The target was an NTP transferase domain-containing protein from Sulfuracidifex.

Target sequence: MSFDVVILAGGKSSRFGCDKCEFKINGATMLDRLNFEFGEPLIVSRHQRGYKREVVEEGRYEGPLKGIKTALNYMKGDKVFLTGCDYPFLTSRLVEHFCDKNFKVVSYYDGRFQPLLSCYSLDYLKQVIGNARKLTDLILMSNEIYLVGYYEVKMLDPYMLSVEDMDSLVSQRRKEEFKVSQILLKESSEILMRS

Starting nanobody, numbered sequentially rather than by an antibody scheme: QVQLVESGGGLVQAGDSLRLSCAASGRTDFLHKMGWFRQAPGKERERVASIRLIDGKTDYADSVKGRFTISRDNAKRTLYLQMNTLKPEDTAVYYCAALDYFAGLYWGQGTQVTVSS

Predicted complex (target, then binder):
Amino acid sequence: MSFDVVILAGGKSSRFGCDKCEFKINGATMLDRLNFEFGEPLIVSRHQRGYKREVVEEGRYEGPLKGIKTALNYMKGDKVFLTGCDYPFLTSRLVEHFCDKNFKVVSYYDGRFQPLLSCYSLDYLKQVIGNARKLTDLILMSNEIYLVGYYEVKMLDPYMLSVEDMDSLVSQRRKEEFKVSQILLKESSEILMRS
Amino acid sequence: QVQLVESGGGLVQAGDSLRLSCAASGRTDFLHKMGWFRQAPGKERERVASIRLIDGKTDYADSVKGRFTISRDNAKRTLYLQMNTLKPEDTAVYYCAALDYFAGLYWGQGTQVTVSS
Repeated sequence: MSFDVVILAGGKSSRFGCDKCEFKINGATMLDRLNFEFGEPLIVSRHQRGYKREVVEEGRYEGPLKGIKTALNYMKGDKVFLTGCDYPFLTSRLVEHFCDKNFKVVSYYDGRFQPLLSCYSLDYLKQVIGNARKLTDLILMSNEIYLVGYYEVKMLDPYMLSVEDMDSLVSQRRKEEFKVSQILLKESSEILMRS
Repeated sequence: QVQLVESGGGLVQAGDSLRLSCAASGRTDFLHKMGWFRQAPGKERERVASIRLIDGKTDYADSVKGRFTISRDNAKRTLYLQMNTLKPEDTAVYYCAALDYFAGLYWGQGTQVTVSS
């Protein structure tokens, strides 16, 4: 089965005072990383960003469901993986694992449904999008759901970063950098090491 | 901390072949994808080809399919781009790029490829 990837880049976080998709991690924006990872994903934007497959939603921002409805007019293939800039570490290997399953909906589940870490049958998604009032409806309106759990993800991504959102990743990344700094301080008690 | 150094660019004539190399050094154990991008004067940087390191799955821009081949020598930590049947439209600075599992995106300095008619 073929699948397409949609990156919803229409939401903004006032907490950052700027577009979340333009937030940089290690010198690259979250959107630049995702664009490279998936080759030519469809990017749903609020303004022209310069990506090859990009659709710009005009007018007032009306949430992610509107962005998905817009994206459906441009979709190719049998299935669609829906995600956002909030998951900058998502890998194509994980998305393939989701989209290779023969179910209408394949969703990450960590105690909650994750509509923007899910692969959908394109026909199913077109059928239900007009009646959805919130993102989880896209999952829960199906009678055919596969839930991808922790162990399945860990087998493909031992660091479990691919399914963490940006706010969790910023906090978790600070903790990892602190741990690495403590390790380096111990080892540099002999010789200072720096790359 | 990954350094990428491209080589192999130059001036060639239309129809010629050229092979680009990209040597990767530093913390390369966590890389999971590598690729080539190019930027012509006055244009935006565009994807040329990529390779997923765990299984070697490749992807190509439509404009280079059938003419360019991406490959990697794991032992030498070197990425290659074999460019056949070069056209003046292929003239650009070619950049090696790598992604790690921790959202690191690394770029080389670029190597110029010029294809005269």

All structures and binding changes described here came from computational prediction, not from laboratory measurement.

## Step 1: F102L/G104L

F102L/G104L, in CDR3, was computed to be strongly unfavorable. In the starting design, Phe102 lay against target Leu161 and hydrogen-bonded through its backbone to target Asn26, which Gly104 only grazed. The variant had no reliable binding pose, so neither edit could be singled out, and the starting design remained the incumbent.

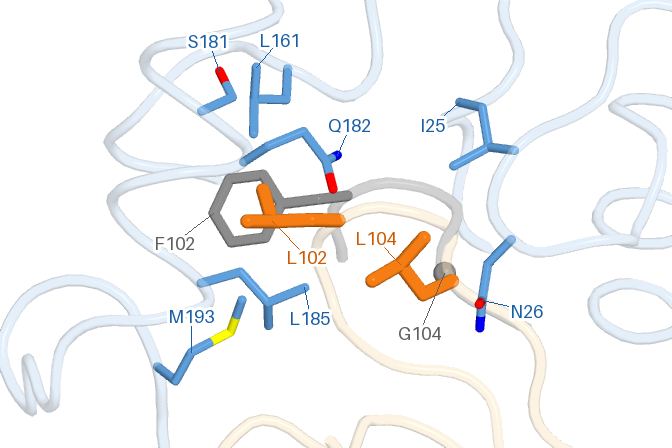
F102L/G104L near target Asn26 and Leu161, with old side chains in gray, new ones in orange and target residues in blue. The close-ups each come from a single predicted structure, whose polar contacts are dashed; some don't hold up in repeat predictions, and the text doesn't count them.

## Step 2: G35Y

The CDR1 edit G35Y was also computed to be highly unfavorable. Gly35 had sat at the edge of contact with target Phe36, and with tyrosine there the complex could not be modelled confidently. The added ring probably crowded the space around this target side chain.

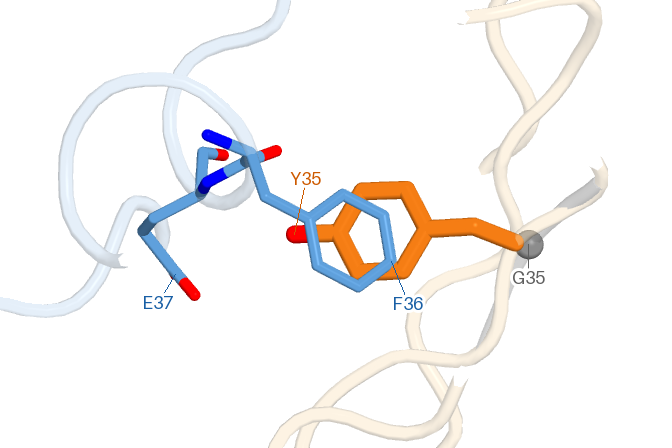
G35Y overlaid on the incumbent's pose, beside target Phe36 and Glu37.

## Step 3: H32K/K33Y

For H32K/K33Y, the computed effect was strongly unfavorable. Both CDR1 residues had engaged target Glu37: His32 hydrogen-bonded to it while resting on target Thr91, and Lys33 lay along it and bonded to its backbone. No dependable pose emerged, possibly because these polar anchors were disturbed together.

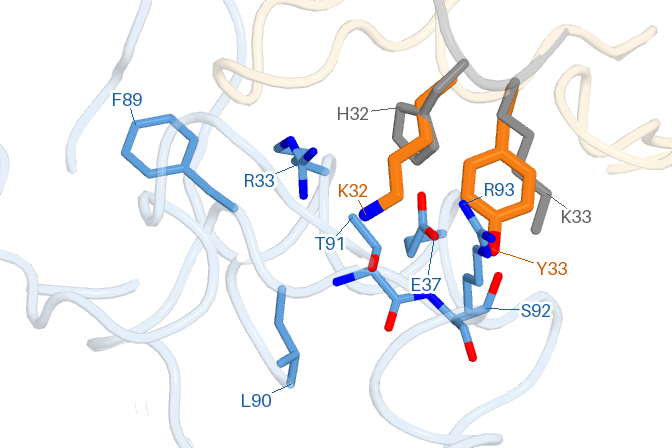
H32K/K33Y overlaid on the incumbent's pose, near target Glu37, Thr91 and Ser92.

## Step 4: A97P/L99R

A97P/L99R, in CDR3, was computed to be very unfavorable. Pro97 kept alanine's contact with target Phe36. Leu99 had nestled against target Arg33, Phe36 and Glu37; Arg99 gave up the first of these but gained a salt bridge to Glu37 and hydrogen bonds to the target backbone from Pro88 to Leu90. The new bonds did not explain the loss, which may have reflected the cost of burying a charge or a backbone strained by proline.

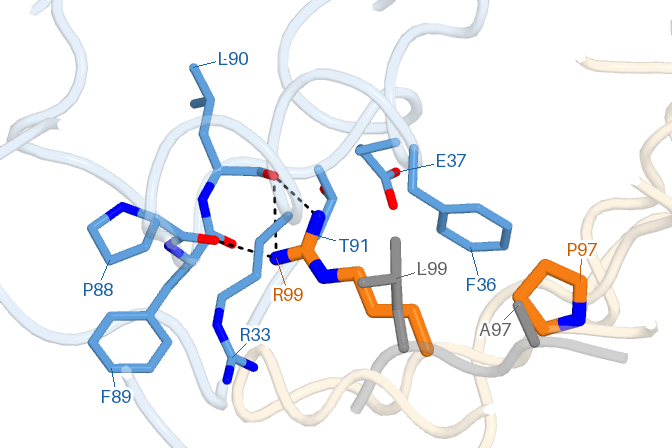
A97P/L99R near target Phe36, Glu37 and Pro88 to Leu90.

## Step 5: K57S/A103G

The pair K57S/A103G was computed to be strongly unfavorable. In CDR2, serine removed the salt bridge from Lys57 to target Glu96. In CDR3, glycine barely reached target Ile25, Arg33 and Phe89, against which the Ala103 methyl had fitted. Either truncation could have been responsible.

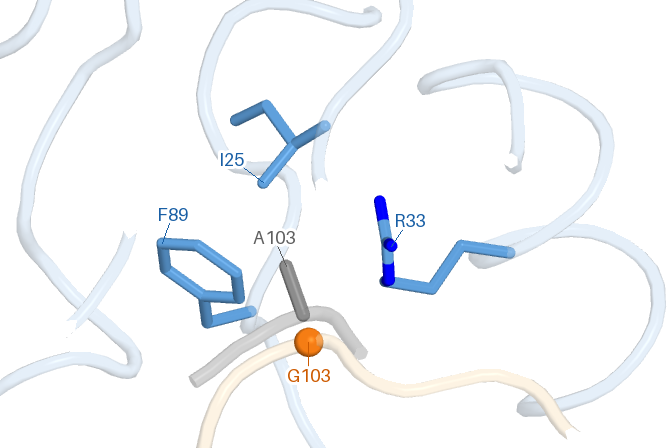
A103G beside target Ile25, Arg33 and Phe89.

## Step 6: G35R/F102I

G35R/F102I gave a highly unfavorable computed result. No credible pose remained to show what replaced the contacts of Phe102 with target Asn26 and Leu161. Like tyrosine, arginine at position 35 may have been too large beside target Phe36, although the pairing left this uncertain.

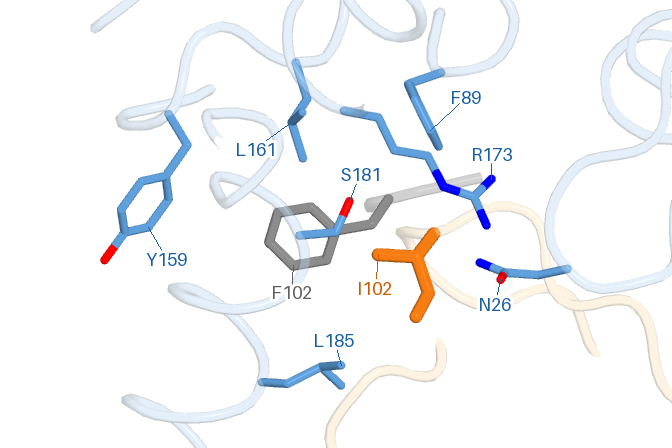
F102I near target Asn26, Leu161 and Leu185.

## Step 7: F30V

F30V was computed to be roughly neutral. Phe30, in CDR1, had no persistent target contact, and valine only brushed target Met193. The position appeared to contribute little in this design, and the edit was not kept.

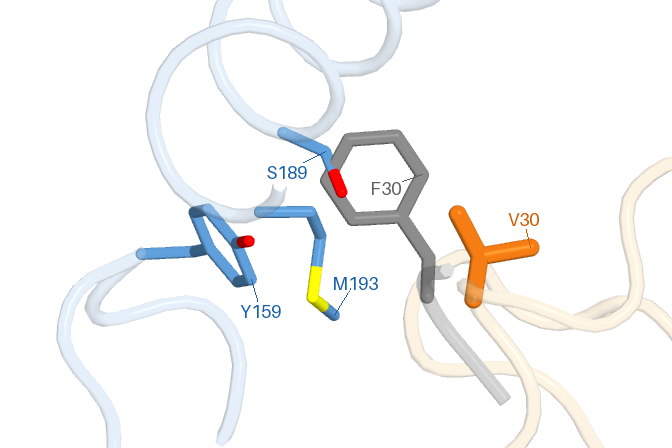
F30V near target Tyr159 and Met193.

## Step 8: K33F/A98F

Combining K33F with A98F was computed to be strongly unfavorable, and no trustworthy pose was found. Phenylalanine lacked the amine with which Lys33 could bond to the backbone of target Glu37. It also added considerable bulk at CDR3 position 98, where alanine had just reached target Phe36. Either change was a plausible cause.

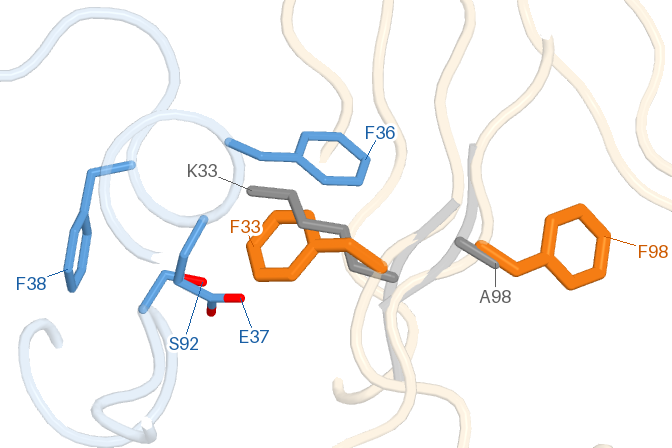
K33F/A98F overlaid on the incumbent's pose, near target Phe36 and Glu37.

## Step 9: F30L/M34E

The computed effect of F30L/M34E, in CDR1, was negligible. Position 30 stayed clear of the target, and Glu34 was as marginal to target Phe36 as methionine had been. Because residue 34 usually points into the nanobody core, this result said little about whether the fold would tolerate a charge there. The incumbent was unchanged.

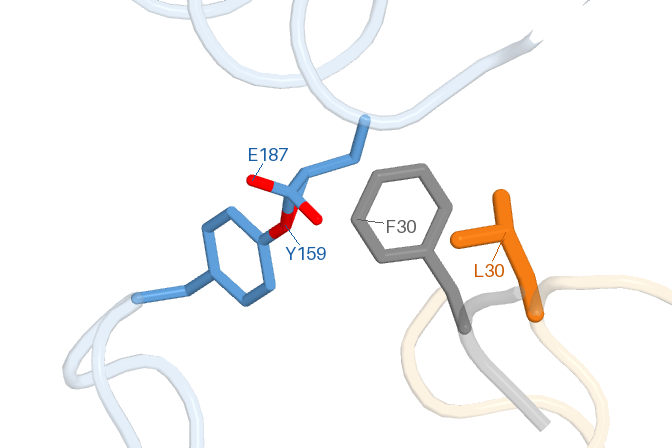
F30L near target Tyr159 and Glu187.

## Step 10: F102I

On its own, F102I was computed to be unfavorable. Ile102 met target Leu185 instead of Leu161 and lost the backbone hydrogen bond to target Asn26. Binder Ala103 left target Phe89, while binder Leu105 and Tyr106 gained contacts with target Asp32 and Asn26, respectively. The branched side chain may have shifted CDR3 into a poorer fit. The milder loss than in step 6 suggested that G35R had added its own penalty there.

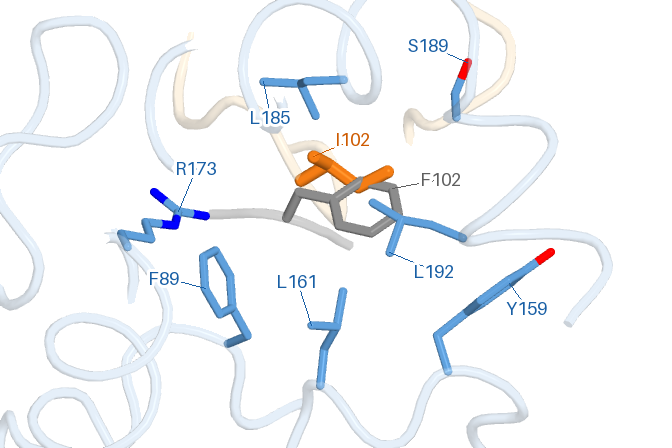
F102I near target Phe89, Leu161 and Leu185.

## Step 11: L99W/D100E

L99W/D100E was computed to be very unfavorable. Leu99 had fitted among target Arg33, Phe36 and Glu37, whereas Asp100 only skirted that arginine. The variant could not be placed with confidence. Tryptophan overfilling the leucine's site was a likely reason, though it was not tested alone.

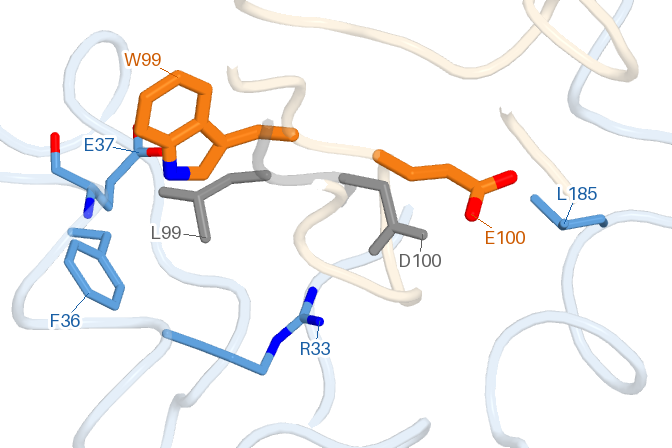
L99W/D100E near target Arg33, Phe36 and Glu37.

## Step 12: A97G

A97G was computed to be favorable and gave a new incumbent. Without its methyl group, residue 97 scarcely touched target Phe36, but framework Trp107 now lay against that ring. Binder Leu105 reached target Asp32 and binder Lys57 settled against target Glu96, while framework Arg47 packed less closely with target Glu40. Freeing space at the base of CDR3 apparently let the surrounding residues seat better.

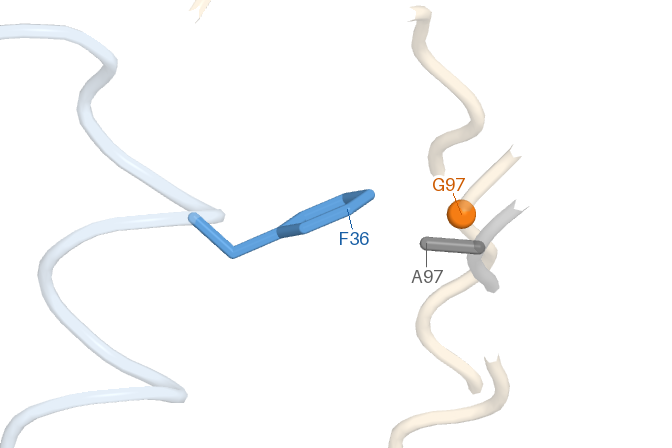
A97G beside target Phe36.

## Step 13: K33R/I54D

Added to the Gly97 design, K33R/I54D was computed to be favorable, and both edits were carried forward. Binder Arg33 retained the lysine's contacts with target Phe36 and Glu37, and its guanidinium added a salt bridge to Glu37 and a hydrogen bond to target Ser92. In CDR2, Asp54 replaced a nonpolar contact against target Arg93 with a salt bridge, perhaps offsetting the like charge of binder Arg52, now close by. Both edits improved charge complementarity, but their shares of the gain were not separated.

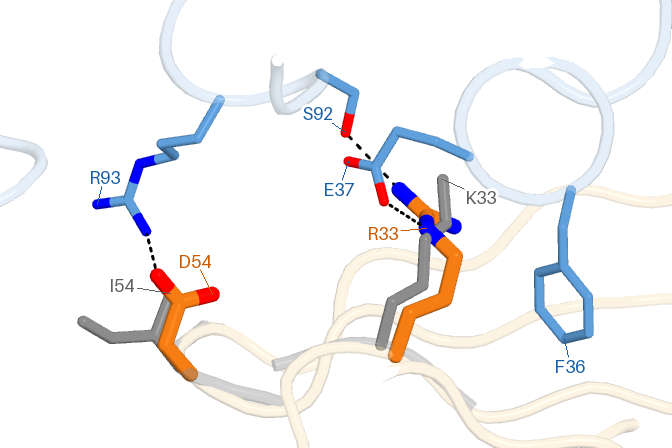
K33R/I54D with target Phe36, Glu37, Ser92 and Arg93.

## Step 14: R27F/Y101R

For R27F/Y101R the computed change was favorable, and this variant became the incumbent. Position 27, in CDR1, made no lasting target contact with either side chain. In CDR3, Tyr101 had only grazed target Phe89 and Leu161. Arg101 formed a salt bridge with target Asp157, bonded to the backbone of target Phe89, lay against target Thr91 and used its own backbone to bond to target Arg33.

Elsewhere, binder Phe30 reached target Tyr159, and framework Glu44 and Glu46 met target Tyr51 and Lys52. The salt bridge from binder Arg47 to target Glu40 was among the contacts lost. The pattern pointed to Arg101 as the main contributor, although an indirect effect of Phe27 could not be excluded.

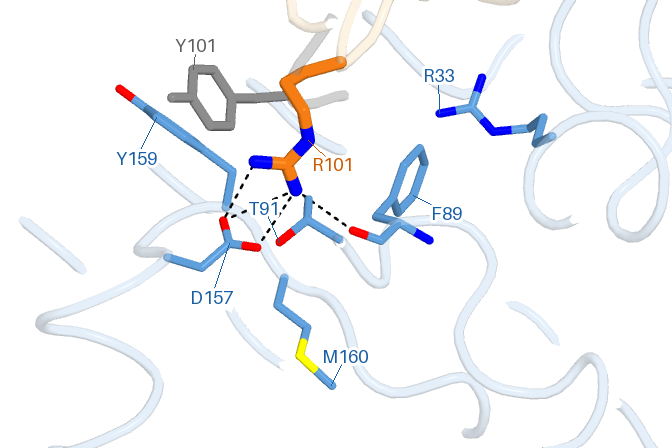
Y101R near target Arg33, Phe89, Thr91 and Asp157.

## Step 15: R33S/G97L

R33S/G97L was computed to be strongly unfavorable. Ser33 was too short to maintain the arginine's bonds to target Glu37 and Ser92. Leu97 pressed on target Phe36, refilling the space that glycine had opened, and the framework glutamates lost their contacts with target Gly50 to Lys52. The edits reversed features of two earlier gains, and both may have contributed.

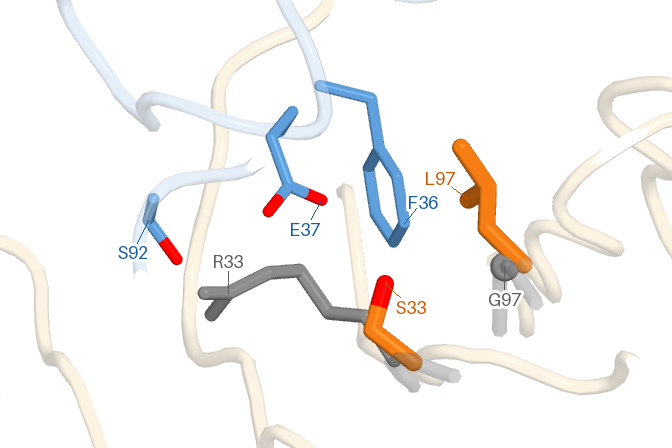
R33S/G97L near target Phe36, Glu37 and Ser92.

## Step 16: D100E/F102S

D100E/F102S was computed to make essentially no difference and was not adopted. Ser102 kept phenylalanine's contact with target Tyr159 but lost those with target Leu185 and Asn26. Glu100, where aspartate had made only slight contact, formed a backbone hydrogen bond to target Arg33, as did binder Ala103. Binder Arg101 lost its bond to target Phe89 but gained contact with Tyr159. These exchanges may have cancelled out, and an aromatic ring at position 102 was evidently dispensable in this setting.

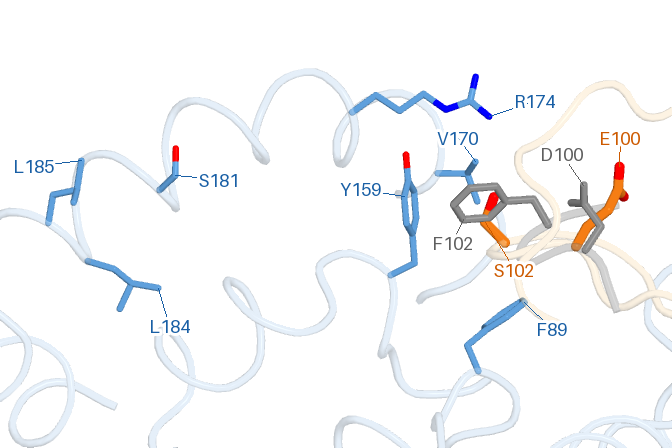
D100E/F102S near target Phe89, Tyr159 and Leu185.

## Final design and target preferences

The best design was the incumbent from step 14, carrying R27F/K33R/I54D/A97G/Y101R. Its predicted binding was far better than that of the start, and its interface was modelled with confidence.

Final sequence: QVQLVESGGGLVQAGDSLRLSCAASGFTDFLHRMGWFRQAPGKERERVASIRLDDGKTDYADSVKGRFTISRDNAKRTLYLQMNTLKPEDTAVYYCGALDRFAGLYWGQGTQVTVSS

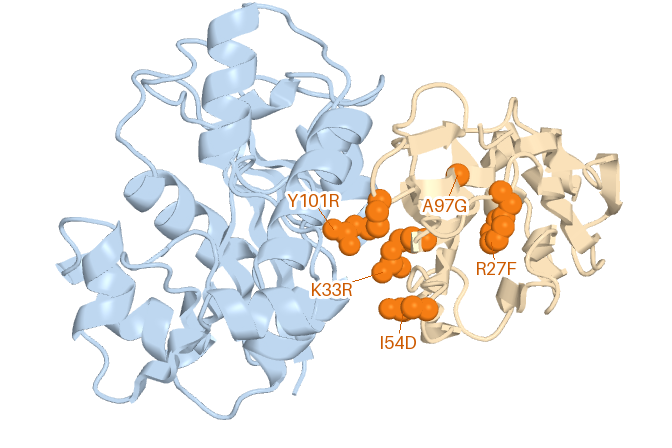
The final complex, with the target in pale blue, the binder in pale orange and side chains that differ from the start as orange spheres.

The predictions favored a close, uncrowded fit around target Phe36, formed by binder Phe37, Leu99, Leu105 and Trp107, with glycine at position 97. Around this hydrophobic center they favored matched polar and charged groups. Binder His32 and Arg33 engaged target Glu37, Asp54 and Asp55 paired with target Arg93, Arg52 and Lys57 with target Glu96, and Arg101 with target Asp157. At the edge, binder Glu46 paired with target Lys52.

Binder position 30 tolerated smaller hydrophobic residues before it contacted the target, and position 102 depended on context, with isoleucine unfavorable and serine tolerated alongside Glu100. The predictions disfavored bulk at binder position 35. On the less certain evidence of paired edits, they also argued against larger residues at 97 to 99, aromatic or short residues at 33, and trimming Lys57 and Ala103 together.